# A helical minibinder against a HEPN domain protein from Umezawaea

The surface we will look at belongs to a HEPN domain-containing protein from Umezawaea. It is mostly helical, with arginines and histidines set around a hydrophobic patch of tryptophan, leucine and cysteine, and a 74-residue minibinder covered it with two helices. Every structure and outcome here came from a computational model, so the effects are plausible predictions that no experiment has checked.

Target sequence: MNDRNVLDRLAHVERMLSDARTLDGVRVRCGAWLLRTTLERAVVALCAARCGPNGSMHAMLLSLPRYLDDDVAEDTAQLWHALCRAAHHHDYEIAPTVDELRGWHCDTARLADALLAELPDLLPRPRVEAGSRRRG

Starting binder: NEELVEKIDEQMIKAIQYINSSSSISKSLKEQFDKLLDLLSKYHDESFASMSSSDLKKIKDILKNFFDELKKEQ

The predicted pose of the binder on its target:
Amino acid sequence: MNDRNVLDRLAHVERMLSDARTLDGVRVRCGAWLLRTTLERAVVALCAARCGPNGSMHAMLLSLPRYLDDDVAEDTAQLWHALCRAAHHHDYEIAPTVDELRGWHCDTARLADALLAELPDLLPRPRVEAGSRRRG
Amino acid sequence: NEELVEKIDEQMIKAIQYINSSSSISKSLKEQFDKLLDLLSKYHDESFASMSSSDLKKIKDILKNFFDELKKEQ
């Protein structure tokens, strides 16, 4: 079920980016929110499955190197912070661009797949195109 | 709080689906949704697990008002 929610949100943002209609500031913020919650759900799921910290995204993000390559853990934290910034106080800052949302979508899809791939294999789940190096 | 968080997430997805599928949304609804996004951004900075039931219920009430206003515009 968690994998389905992640995939549904990613597909939703993909449709937003593919729509010929204009993306305005509200819709870009909707996309950023969807991506942020996608990443958060994957991080929470991994930490919960590994009996890691809970209750704080910062603590969970700091724990990720226990389960993931350092580069993936760092990219996840950096993306989460960027998505948090995109959601705040758009009246006083330049709104995110469609190109930024597209880049964030690509990165979120990659990182969420890496996070979910590290869950214990308790239930079948669909795979995102990310490769399967970890099994040799 | 997990049931309330999941209901809020489901309602946010429905609201976003409506906003994305509609060619014409009133300025009032757009402003309400912008305020909702700002509020949710504050609470998401700390994770849902740290949010109080009172705060989650405020978010749920704001979402209910959004959908009630949406019905009036349809």

The binder's first helix laid M12 and I16 on that patch and offered E6 and D9 to the target's arginines. Its second helix ran past the target's C30, R29 and W33 toward A87 and H88. A script chose the mutations, and each candidate was built on the running best and compared with it.

## E46Q

E46Q left predicted binding essentially unchanged. The binder's E46, on the second helix, had only grazed the target's G55, S56 and M57, and glutamine found no steady partner. A charge so near the edge seemed to matter little.

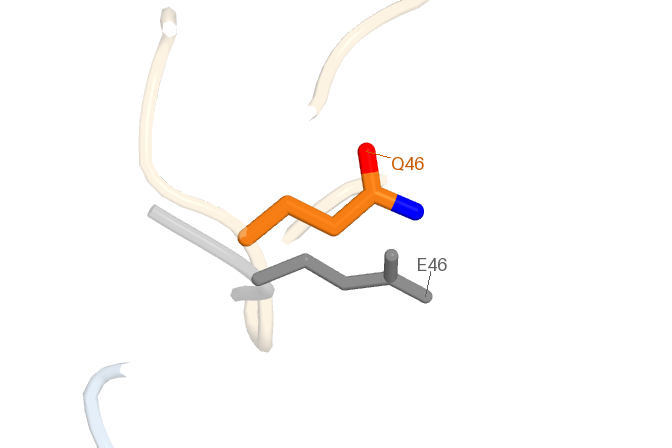
Binder mutation E46Q, with no target residue near enough to draw; in the close-ups, old side chains are gray, new ones orange and target residues blue. Each close-up shows one of several predicted models, with close polar atoms joined by dashes; the text counts only contacts that most of the models share.

## D45E

Next door, D45E tied with the starting design in silico. Aspartate had brushed the target's H58 and W80. The longer glutamate also reached R36 and C84, but just as lightly, so the extra length bought no firm contact.

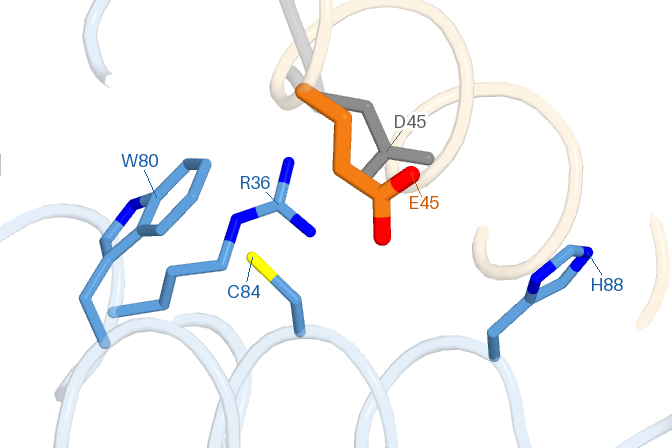
Binder D45E beside target R36, W80, C84 and H88.

## I16L + L37I

The calculation disfavored I16L + L37I. The binder's I16 had rested against the target's H12, C30, W33 and L34, whereas leucine kept only C30 and L34. On the second helix, isoleucine at 37 held the target's W33 but let go of R29. Both swaps preserved size and moved a branch point, which suggests that shape mattered, though either could have been responsible.

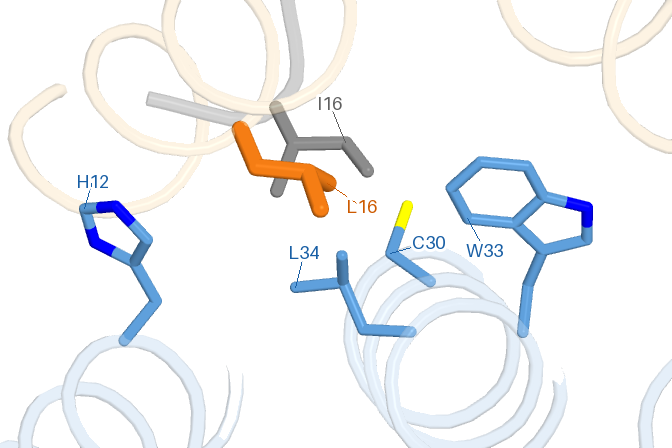
Binder I16L among target H12, C30, W33 and L34.

## I16L + A49Q

I16L + A49Q was far inferior by the score. The model could no longer place the binder with confidence, so there were no new contacts to interpret. I16 had been central, while the binder's A49 sat in a loop without a steady partner. That made leucine the likelier suspect, but it was never tested alone.

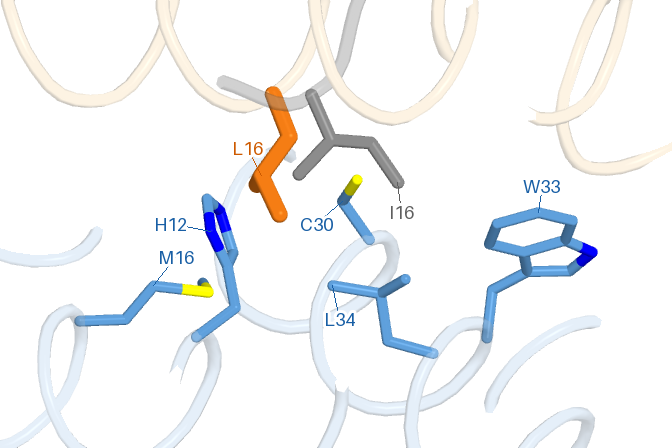
Binder I16L with target H12, M16, C30, W33 and L34.

## Q17D

Q17D made no real difference to predicted binding. On the binder's first helix, aspartate leaned on the target's H12 as glutamine had. The contact between binder I13 and target R9 disappeared at no evident cost.

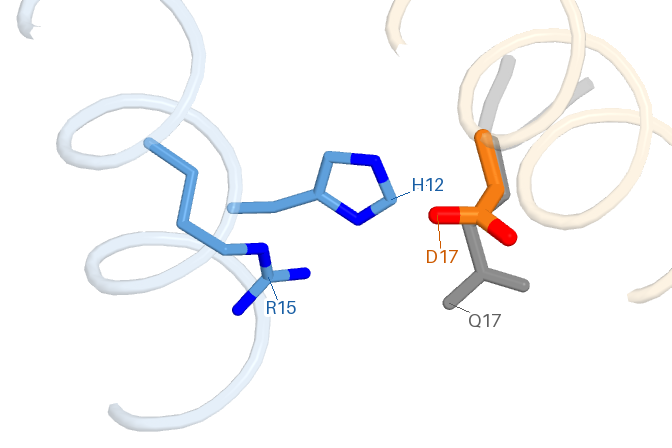
Binder Q17D near target H12 and R15.

## D38N

The calculation was indifferent to D38N. The binder's D38, on the second helix, had formed a salt bridge with the target's R29. Neutral asparagine made a hydrogen bond to the same arginine, which apparently sufficed in this design.

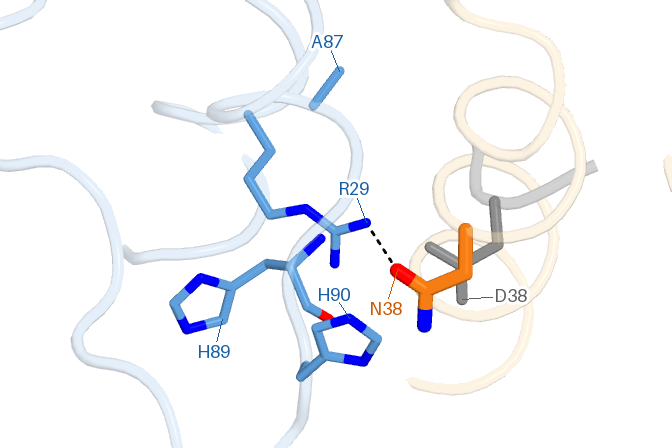
Binder D38N with target R29, A87, H89 and H90.

## D38S

D38S also performed on a par with the running best in silico. Serine traded the salt bridge for hydrogen bonds to the target's R29 and D91, so a small polar group could seemingly stand in for the acid here.

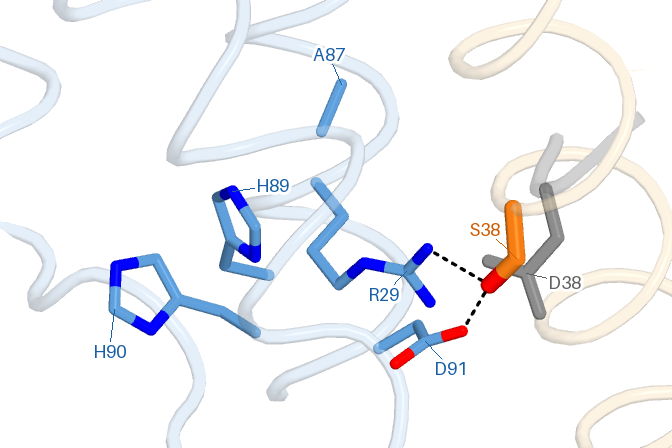
Binder D38S with target R29, A87, H89, H90 and D91.

## Q17R

By the score, Q17R was neither superior nor inferior. Arginine still lay against the target's H12, although it brought a positive charge near the target's R15, and binder I16 lost touch with H12. Position 17 had now accepted either charge.

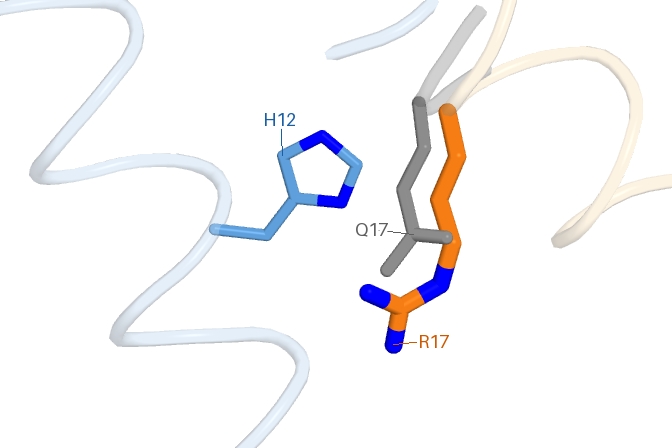
Binder Q17R beside target H12.

## A49H

With A49H, predicted binding stayed about level. Alanine had made no lasting contact from its binder loop, and histidine merely skimmed the target's G55. The starting design remained the running best.

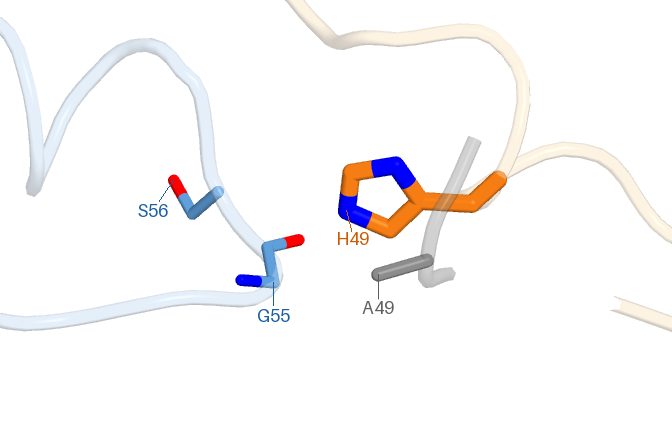
Binder A49H near target G55 and S56.

## S41A

S41A was predicted to strengthen binding, and it became the running best. The binder's S41, on the second helix, had sat against the target's A87 and H88 and hydrogen-bonded to the backbone of A87. Alanine gave up that bond but kept the packing, and binder F33 gained a contact with target V26.

Why would losing a hydrogen bond help? A buried hydroxyl must shed water, and its new bond may not repay the cost. Alanine also suits a helix better than serine does. Either effect could have contributed.

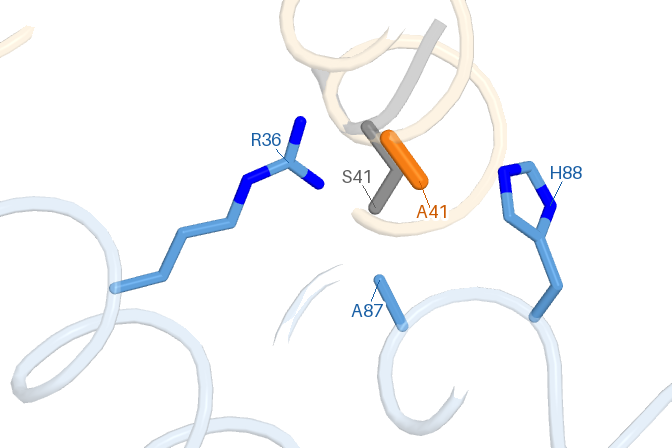
Binder S41A with target R36, A87 and H88.

## D38N on the S41A background

This time D38N underperformed in silico. The salt bridge to the target's R29 again became a hydrogen bond, but now binder F33 also lost target V26, and binder D34 lost a backbone hydrogen bond with R29. Perhaps the fit that came with A41 depended more on the charge. A mutation tolerated in one design had proved costly in its close relative.

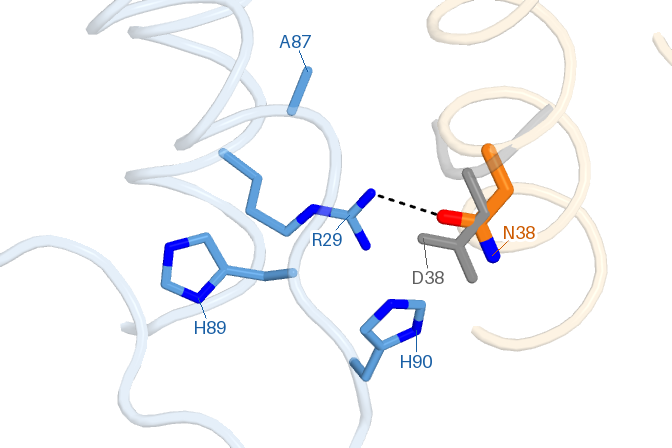
Binder D38N, made alongside A41, with target R29, A87, H89 and H90.

## H44R

H44R was predicted to weaken binding sharply. On the binder's second helix, histidine had lain against the target's R36 and hydrogen-bonded to its E40. Arginine made a salt bridge with E40 and touched T37 as well as R36, which looked attractive locally. Farther off, however, binder I16 lost target H12, and binder D34 lost its backbone bond with target R29. A long cation beside R36 may have unsettled the fit, but the contacts did not explain so large a drop.

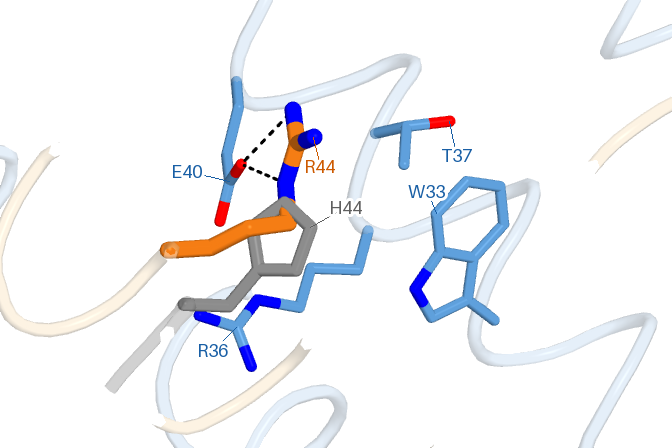
Binder H44R with target W33, R36, T37 and E40.

## E6F + D45L

The calculation strongly disfavored E6F + D45L. In the running best, binder E6 paired with target R41, while binder D45 now had a salt bridge to target R36 and a hydrogen bond to H88. Phenylalanine found no stable partner, and leucine lay against the target's E40 and R41 in a shifted pose. Removing acids from an arginine-rich surface was a plausible cause, with the share of each unresolved.

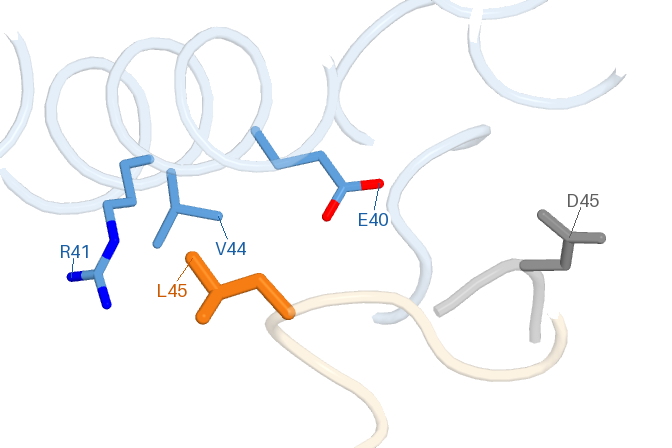
Binder D45L, with the old binder laid onto the new pose, near target E40, R41 and V44.

## A41Y + A49T

A41Y + A49T was inferior by the score. Binder A41 had nestled against the target's A87 and H88. Tyrosine left H88, spread over W33, R36 and A87, and hydrogen-bonded to the backbone of R29 and W33, while binder H44 lost its bond to target E40. Threonine at 49, like alanine, made no steady contact. The ring may have been too bulky, although the pair did not isolate it.

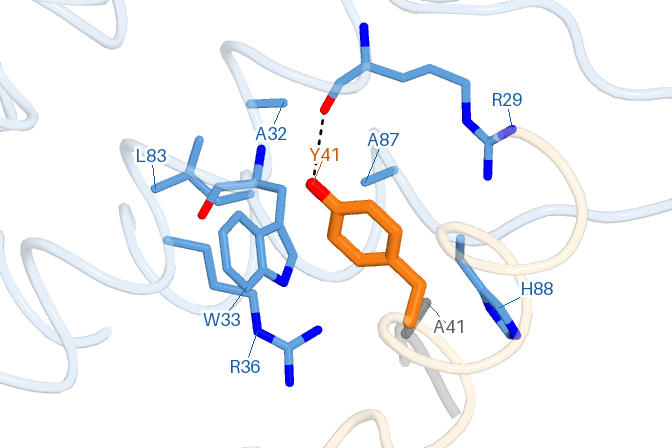
Binder A41Y with target R29, A32, W33, R36, L83, A87 and H88.

## E6R + Q17G

E6R + Q17G matched the running best in silico. Arginine at binder position 6 gave up the salt bridge to the target's R41, and glycine at 17 scarcely reached the target's H12. Unless their effects cancelled, neither original side chain was essential. That pointed more toward D45L, or phenylalanine itself, in the earlier E6F + D45L result.

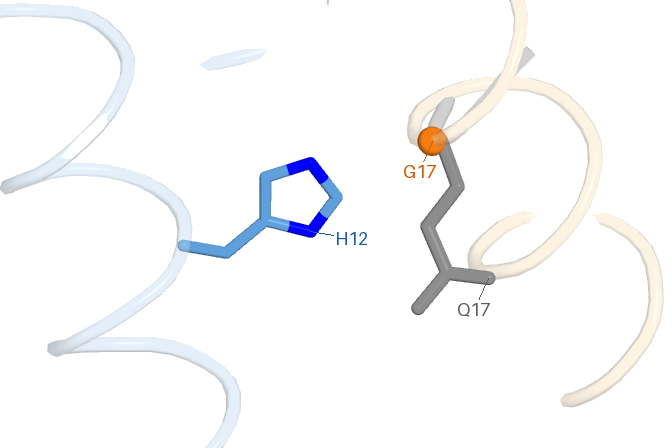
Binder Q17G beside target H12.

## L40Y

Predicted binding fell steeply with L40Y. Leucine, on the binder's second helix, had only just reached the target's W33, and tyrosine pressed against it. Meanwhile the first helix lost packing, between binder M12 and target W33, binder I16 and target H12, and binder I19 and target R27. The ring probably gained its contact by crowding out others.

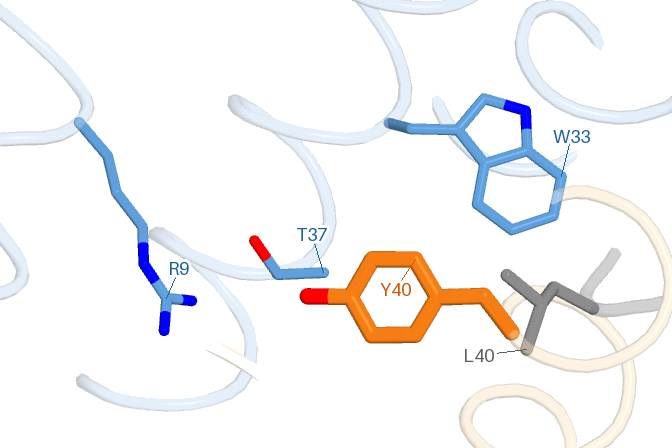
Binder L40Y with target R9, W33 and T37.

## L40R + A41F

L40R + A41F underperformed the running best in silico. Arginine lay on the target's W33 but put a positive charge near its R36. Phenylalanine left the target's H88 and covered R29, A32, W33, R36 and A87, while binder I13 and I16 lost target R9 and H12, respectively. Repulsion, bulk or both could have outweighed the added packing.

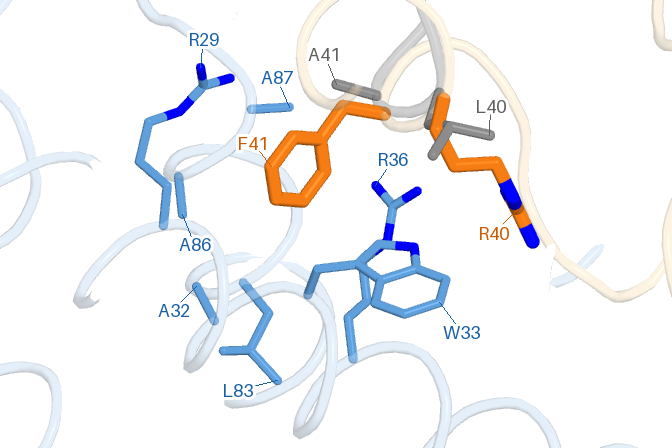
Binder L40R + A41F with target R29, A32, W33, R36, L83, A86 and A87.

## I16V

I16V was heavily disfavored by the calculation. Valine, just one carbon smaller, kept the target's C30, W33 and L34 but fell short of H12. Other candidates had lost that H12 contact harmlessly, so it could not be the whole explanation. More likely, isoleucine filled the hydrophobic patch in a way that valine could not.

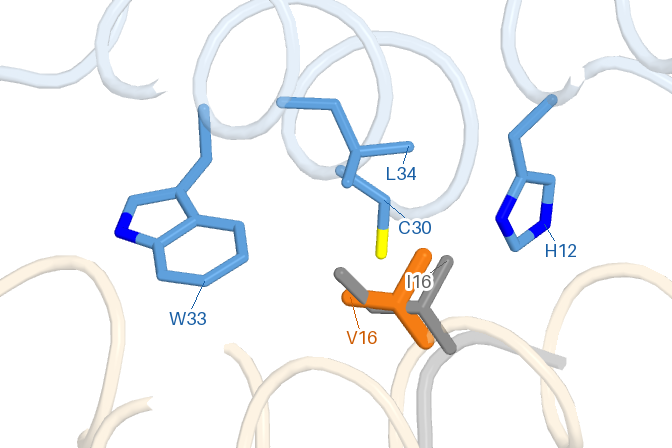
Binder I16V among target H12, C30, W33 and L34.

## N20H + S21D

N20H + S21D outperformed the running best in silico and replaced it. At the end of the binder's first helix, asparagine had hydrogen-bonded to the target's H12 and touched M16. Histidine kept both interactions and added packing against H12 and R15, as a flat polar ring can. Position 21 had no steady contact before or after. The visible gain lay with histidine, but aspartate may have helped through its attraction to a positive surface, and the two were not separated.

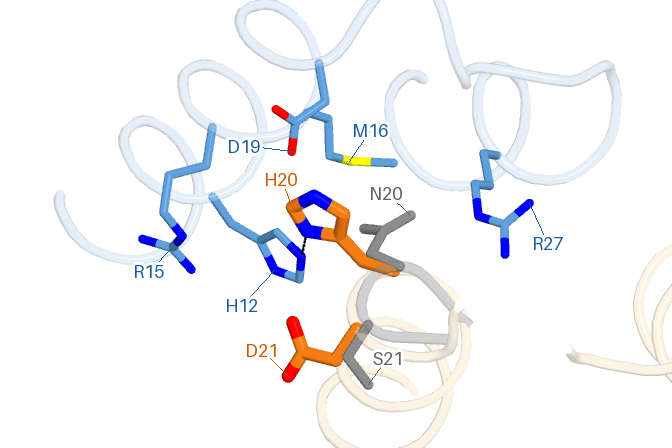
Binder N20H + S21D with target H12, R15, M16, D19 and R27.

## What the predictions favored

The best design carried N20H + S21D + S41A. It was far superior to the start by the score, and its interface was modelled with confidence.

Final binder: NEELVEKIDEQMIKAIQYIHDSSSISKSLKEQFDKLLDLLAKYHDESFASMSSSDLKKIKDILKNFFDELKKEQ

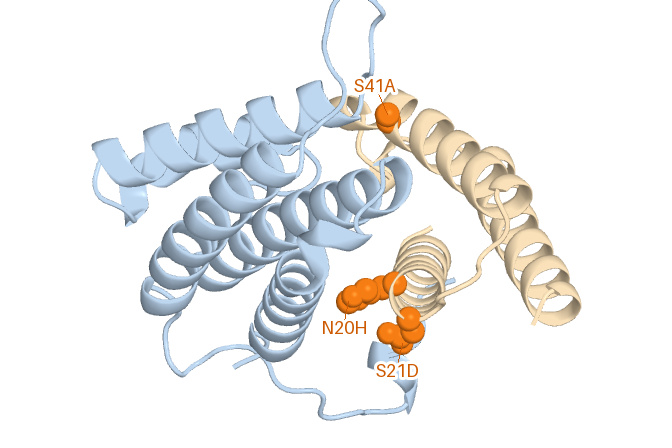
The final complex, with the target pale blue, the binder pale orange and the side chains that differ from the start as orange spheres.

At the center, the predictions favored a close hydrophobic fit over the target's C30, W33 and L34. Isoleucine was the choice at binder position 16, supported by M12, I19, F33 and L37. Alanine suited binder position 41, against the target's A87 and H88, and histidine at 20, together with aspartate at 21, suited the edge by the target's H12, R15 and M16.

Around that core, the preferred design answered arginines with acids: binder D9 met the target's R9 and R41, and binder D34 and D38 met R29. The charge at 38 mattered once A41 was present. Binder positions 6, 17, 46 and 49 each tolerated at least some change.

The calculation argued against shrinking binder I16, or placing tyrosine at 40 or arginine at 44. Less certainly, since these came in pairs, it argued against leucine at 16 or 45, arginine at 40 and aromatic rings at 41. On this surface, a new contact was usually a poor bargain when it disturbed the fit of the two helices.